Client: The target is a three-helix bundle dimerization domain-containing protein from Arthrobacter.

Target sequence: MTGEDEARALVAVINNLSERFPEMPRPDIESVVAEEHGNLNGGPVRDYVPLLVEHAAKKRLTKLAAEVRVSGGLSSVLARKQPAVDNP

Starting minibinder: SEEVIRQLYEFMMKHADSEELRRRAEYLYRKVQNAPTLSEKIDALLELAMAQEEINVDKLSDDEKREAERLKVRIKKVIRELMDEEDEEESQ

Backbone model:
């Protein structure tokens, strides 16, 4: 349908991921989704963008959530920001 | 849902107008079939579904355009179902 439909689908993606990762602050989930969405600007078929974003974001958040459990704190994991290619 | 994935592959092999697209579709279809995890299956299926959009729709009849749209709807549903299945496995 439209770009409004895409934006609404991305809000649903953020909501689903927030339920899946309750220990992750919503702004951090939103940041991951925005990055994955930005990687798709101008490229792929728009109909698959929400599915692509959700799948890619979930993989990243799964690794981040695992690091939070090991390190005992979400803020310490996100504060360590990985500046280069990170192999998720 | 495996039937829908096969129908997408067959549609692409029938209507691709380049050898590169046919070879890529065959590679991706085999990758879906041989994927060792749901995550990898979802990745491969998304790649295959996006490759469908490289089909030159100007060369399709009206019936073939309708078939392509139906396949897109059904494939998105299959992808969602696989993602939901993956989430259920990870929650257990």
């Amino acid at each position: 349908m439209t770009g409004e439909d895409e934006a609404r689908a991305l809000v649903a993606v953020i909501n689903n991921l927030s339920e899946r990762f309750p220990e992750m602050p919503r702004p951090d989930i939103e940041s991951v989704v925005a990055e994955e969405h930005g990687n798709l600007n101008g490229g792929p078929v728009r109909d698959y963008v929400p599915l692509l974003v959700e799948h890619a974001a979930k993989k990243r958040l799964t690794k981040l959530a695992a690091e939070v459990r090991v390190s005992g704190g979400l803020s310490s994991v996100l504060a360590r920001k990985q500046p280069a290619v990170d192999n998720p | 849902s495996e039937e829908v994935i096969r129908q997408l592959y067959e549609f692409m092999m029938k209507h691709a107008d380049s050898e590169e697209l046919r070879r890529r579709a065959e590679y991706l279809y085999r990758k879906v079939q041989n994927a060792p995890t749901l995550s990898e299956k979802i990745d491969a299926l998304l790649e295959l579904a996006m490759a469908q959009e490289e089909i030159n729709v100007d060369k399709l009849s009206d019936d073939e355009k309708r078939e392509a749209e139906r396949l897109k709807v059904r494939i998105k549903k299959v992808i969602r179902e696989l993602m939901d299945e993956e989430d259920e496995e990870e929650s257990q």

Consultant: Every structure here is computed, and every verdict on binding is a prediction from the modelled interface, not a measurement.

Client: The first mutant carries S39H and I42Y. In the starting binder, Ser39 has a backbone hydrogen bond with target His55, and Ile42 rests against the same histidine. What happens?

Consultant: Predicted affinity falls sharply. His39 lies against target Lys59 instead, and Tyr42 hydrogen-bonds to His55, but binder Asp43 loses its salt bridge to Lys59. Two added rings may crowd this patch. The starting design remains the template, the best so far and the basis for the next edits.

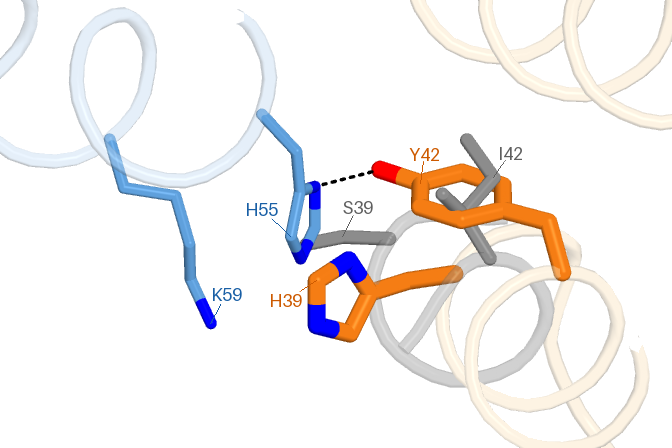
S39H and I42Y near target His55 and Lys59, with old side chains gray, new ones orange and target residues blue. In every panel, a dashed line is a polar contact in that particular model; the discussion ignores those that don't recur across predictions.

Client: What about L46H, M50T and E90A? Leu46 touches target Leu52, Met50 covers Tyr48 and Leu52, and Glu90 forms salt bridges with Arg20 and Lys58.

Consultant: The modelled interaction gets much weaker. His46 still meets Leu52, but Thr50 and Ala90 make no lasting contact. The mutant gives up hydrophobic cover and charge pairing together, and either could account for the loss.

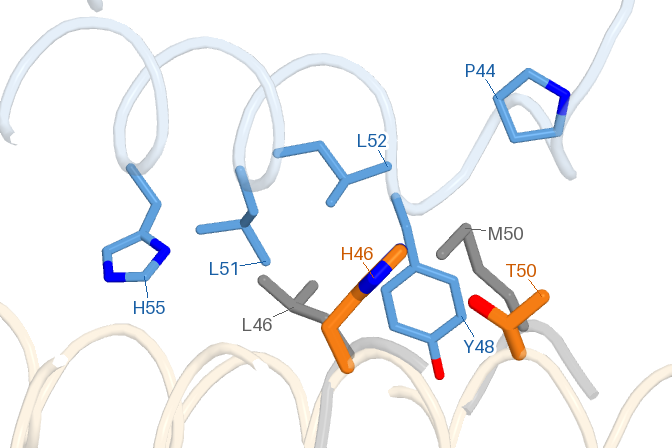
L46H and M50T beside target Tyr48, Leu51, Leu52 and His55.

Client: And A49Y with E53L? Ala49 sits against target Tyr48, and Glu53 against Val45.

Consultant: Predicted affinity falls. Both new side chains keep the old partners, while binder Lys76 loses touch with Tyr48. Possibly a large ring at 49 disturbs how the target's tyrosine fits against the binder.

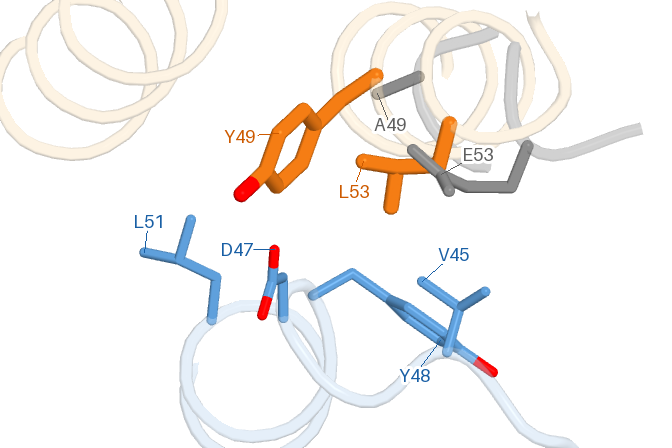
E53L and A49Y with target Val45, Asp47 and Tyr48.

Client: Suppose Glu53, beside target Val45, is changed by E53F, along with K76R. Lys76 lies along target Tyr48 and Leu51.

Consultant: The modelled interaction gets stronger, and this mutant becomes the template. Phe53 spreads over Val45, Asp47 and Tyr48. Arg76 forms a salt bridge with Asp47 while staying against Leu51, and binder Ile79 now reaches Tyr48. Broader cover of this target loop and the new charge pair are both plausible causes, as is removing an acid from near Asp47.

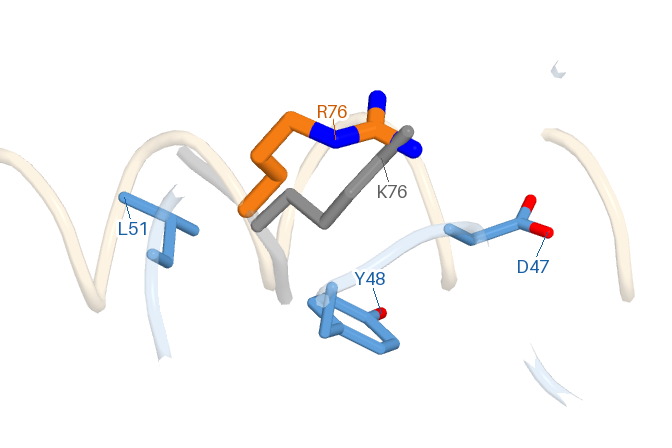
K76R with target Asp47, Tyr48 and Leu51.

Client: How do K72V and R80L fare? In this template Lys72 only grazes target Tyr48, while Arg80 pairs with Glu54.

Consultant: There is a large drop in predicted affinity. Val72 touches Asp47 and Leu80 settles against Leu51, but the Glu54 salt bridge is gone, and binder Met83 leaves Leu51. A hydrophobic contact seems a poor exchange for that charge pair.

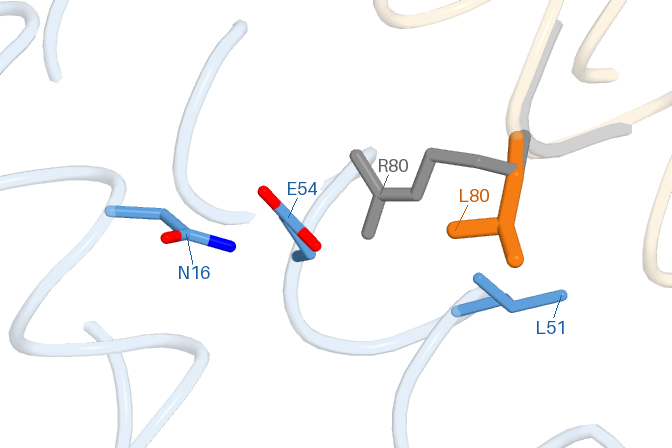
R80L near target Asn16, Leu51 and Glu54.

Client: Then S39Y and I42F, replacing the serine and isoleucine that meet target His55?

Consultant: The modelled interaction weakens greatly. Both rings contact His55, and Tyr39 hydrogen-bonds to target Thr62, yet the Ser39 backbone bond disappears, as does binder Asp43's hydrogen bond to His55. As in the first mutant, bulk here appears to upset the polar contacts.

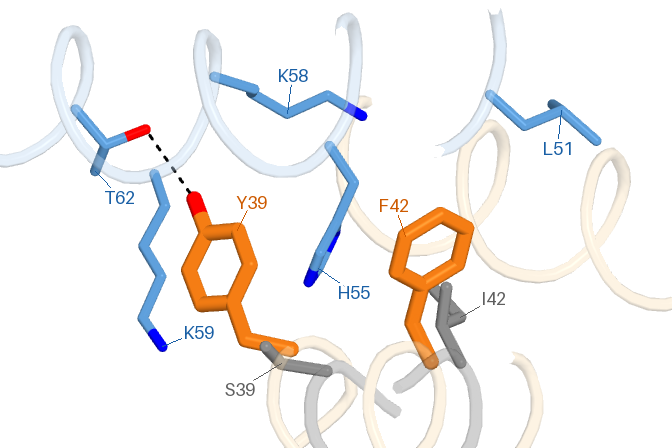
S39Y and I42F around target His55, Lys59 and Thr62.

Client: What of I42V and R80A, which shorten the side chains touching target His55 and Glu54, respectively?

Consultant: Predicted affinity falls a long way. Val42 still reaches His55, but Ala80 holds nothing, and binder Glu86 loses its salt bridge to target Lys58. Losing Arg80 is the likelier cause, since it recurs in another much weaker mutant, though neither changes it alone.

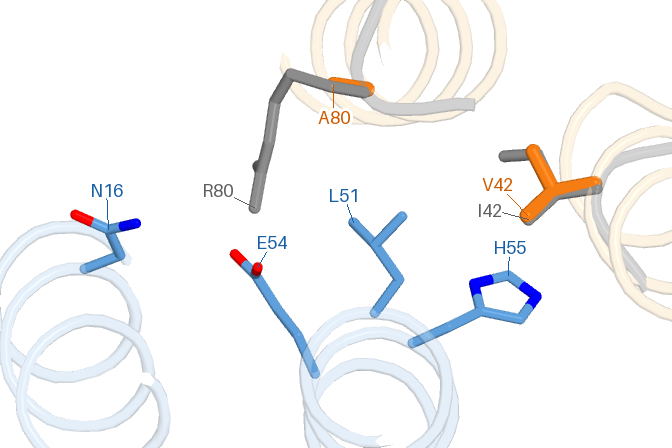
I42V and R80A with target Leu51, Glu54 and His55.

Client: Now A49I with K72V. Ala49 touches target Tyr48, and Lys72 just brushes it.

Consultant: The modelled interaction is far weaker. Both new residues lie against Tyr48, and Val72 adds a backbone hydrogen bond to it. However, binder Phe53 loses Asp47, and Ser39 loses its bond to His55. Extra bulk around the tyrosine may shift the binder, with effects at distant contacts.

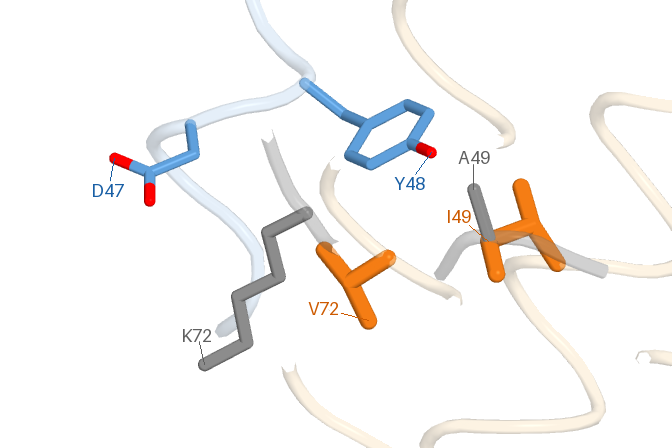
K72V and A49I beside target Asp47 and Tyr48.

Client: And I79Q with E86K? Ile79 rests on target Tyr48 and Leu51, and Glu86 pairs with Lys58.

Consultant: Predicted affinity drops steeply. Gln79 keeps only Leu51, Lys86 finds no stable partner, and Ser39 again lets go of His55. Both edits look chemically unsuitable: an amide now faces a hydrophobic patch, and a positive charge replaces the partner of a lysine.

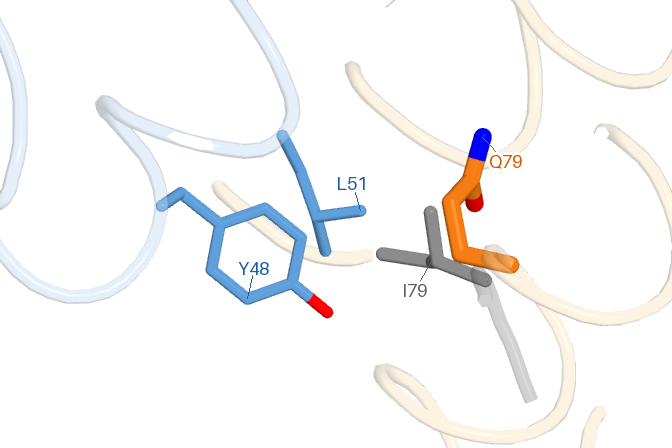
I79Q with target Tyr48 and Leu51.

Client: What comes of A49G and F53H? Ala49 contacts target Tyr48, while Phe53 spans Val45, Asp47 and Tyr48.

Consultant: Predicted affinity rises, so both edits enter the template. Gly49 hardly meets Tyr48 and His53 keeps just Val45, but binder Arg76 now lies against Asp47 and Tyr48. The smaller residues may let the target loop settle more comfortably. That fits the losses with larger residues at 49, although the credit cannot be divided.

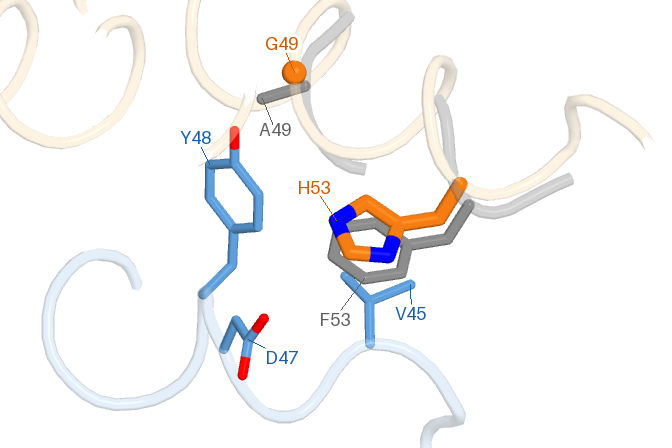
F53H and A49G near target Val45, Asp47 and Tyr48.

Client: Consider L46Q, R80M and E90R. Leu46 now touches target Tyr48, Leu51 and Leu52, Arg80 pairs with Glu54, and Glu90 with Arg20 and Lys58.

Consultant: The modelled interaction gets weaker. Gln46 stays against Tyr48 and Leu52 and hydrogen-bonds to the backbone of Leu51. Met80 leans on Leu51, and Arg90 only skims Arg20, Phe21 and Thr62. The new contacts probably fail to repay the lost salt bridges.

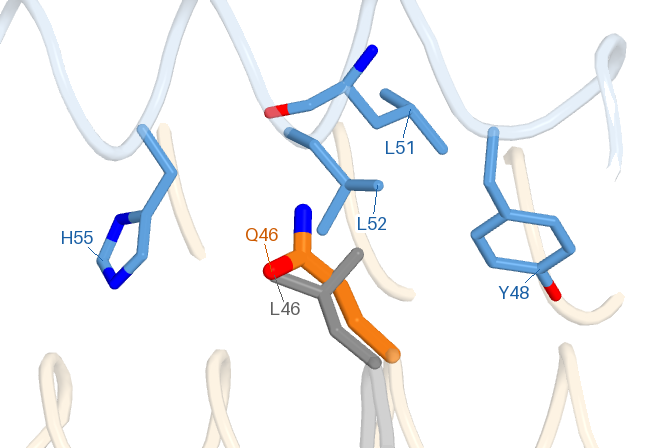
L46Q among target Tyr48, Leu51, Leu52 and His55.

Client: What about L46T, at that same hydrophobic patch, with D87E? Asp87 forms salt bridges with target Arg20 and Lys58 but also sits near the like-charged Glu54.

Consultant: Predicted affinity declines. Thr46 no longer reaches Leu51, and Ser39 loses its His55 bond. Glu87 still touches Arg20 and remains near Glu54, but forms neither salt bridge. It seems to keep the acid's repulsion without its benefits.

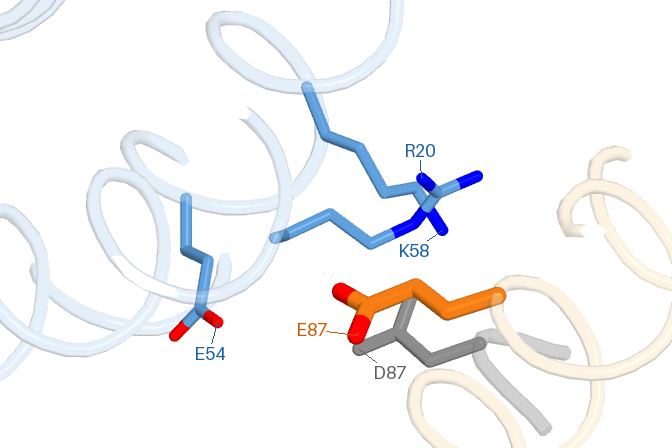
D87E with target Arg20, Glu54 and Lys58.

Client: And S39R with S91E? Ser39 has its backbone bond to target His55, while Ser91 is only in faint contact with Arg20.

Consultant: The modelled interaction weakens. Glu91 finds no regular partner, and Arg39 comes close to target Lys59, another positive charge. Binder Ile42 loses His55, and Asp43 loses both His55 and Lys59. Repulsion and bulk plausibly pry this end open, and a new salt bridge from binder Asp84 to Lys58 does not appear to compensate.

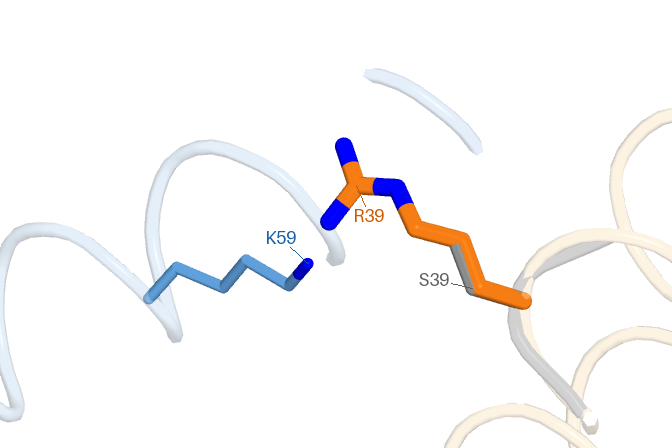
S39R near target Lys59, with the old binder laid onto the new pose.

Client: How about R76K, E86A and D87N? Arg76 pairs with target Asp47 and touches Tyr48 and Leu51. Glu86 pairs with Lys58, and Asp87 with Arg20 and Lys58.

Consultant: Predicted affinity is about the same, and the template stays. Lys76 reproduces the arginine's contacts, so either base seems workable. Ala86 scarcely reaches Lys58, while Asn87 hydrogen-bonds to it and rests on Arg20. Relief from repulsion with Glu54 may offset the lost salt bridges.

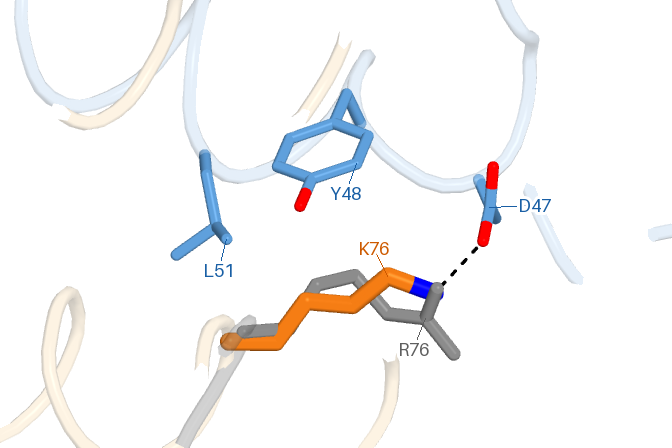
R76K beside target Asp47, Tyr48 and Leu51.

Client: Take V57P, K72T and D87N. Val57 is in a binder loop with no persistent target contact, Lys72 grazes target Tyr48, and Asp87 lies among Arg20, Lys58 and Glu54.

Consultant: The modelled interaction gets stronger, making this the template. Asn87 hydrogen-bonds to Lys58 and Arg20, including a backbone bond with the latter. Thr72 meets Asp47 and Tyr48, while binder Ile75 gains Tyr48 and Ser91 bonds to Arg20. A neutral amide probably suits the mixed charges around 87. Pro57 stays off the target but might stiffen the loop. No single edit can claim the gain.

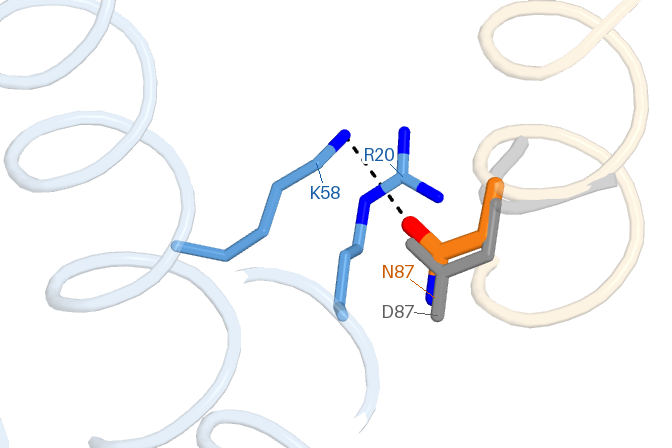
D87N with target Arg20 and Lys58.

Client: What do G49L and I79M do? Gly49 is marginally in touch with target Tyr48, and Ile79 covers Tyr48 and Leu51.

Consultant: Predicted affinity falls heavily. Leu49 and binder Gln52 both engage Tyr48, but Met79 and binder Leu46 lose it, and Ser39 loses its His55 bond. A larger residue at 49 may again displace the tyrosine, though the methionine could also contribute.

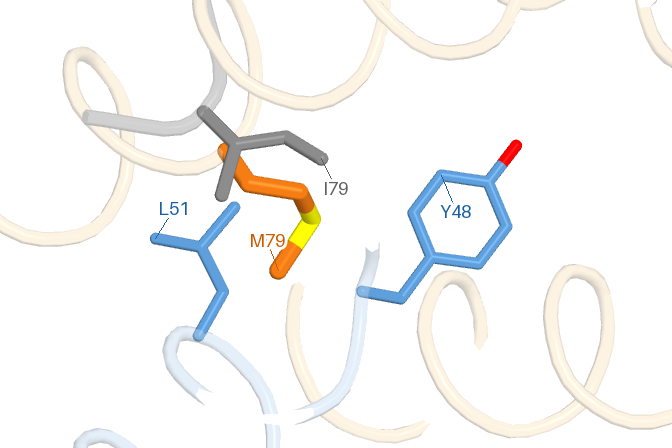
I79M beside target Tyr48 and Leu51.

Client: Which design comes out best overall?

Consultant: The template from the V57P, K72T and D87N mutant. Relative to the start it carries A49G, E53H, V57P, K72T, K76R and D87N. Its predicted affinity is far higher, and its interface is modelled with confidence.

Final sequence: SEEVIRQLYEFMMKHADSEELRRRAEYLYRKVQNAPTLSEKIDALLELGMAQHEINPDKLSDDEKREAERLTVRIRKVIRELMDEENEEESQ

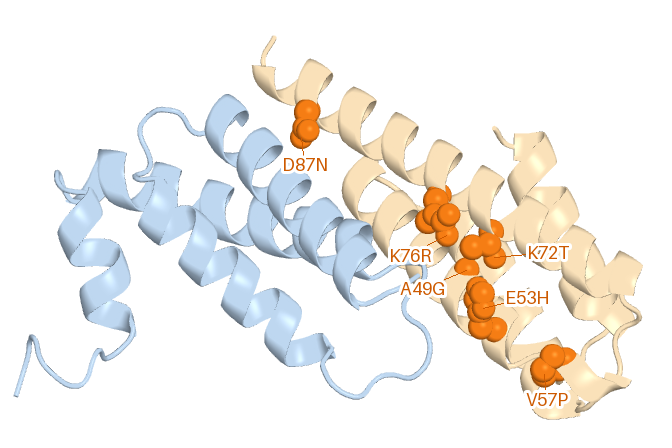
The final complex, with the target pale blue, the binder pale orange and side chains that differ from the start as orange spheres.

Client: So what does this target want from a binder?

Consultant: The predictions favor hydrophobic cover of target Tyr48, Leu51 and Leu52, supplied by binder Leu46, Met50, Ile75 and Ile79, with very little bulk at 49. Around the target's Val45 and Asp47, they favor His53, Thr72 and a positive side chain at 76.

At target His55, they favor a small Ser39, hydrophobic Ile42 and Met83, and Asp43, which also pairs with Lys59. Binder Arg80 answers target Glu54. Facing the target's Arg20 and Lys58, the preferred arrangement has acids at 86 and 90, a neutral hydrogen-bonding Asn87, and Ser91.

Since the edits all come in combinations, each preference is an inference. With that caution, the predictions argue against large residues at 39 and 49, rings at 42, polar replacements at 46, 50 and 79, removing Arg80, and positive charges at 39, 86 or 90.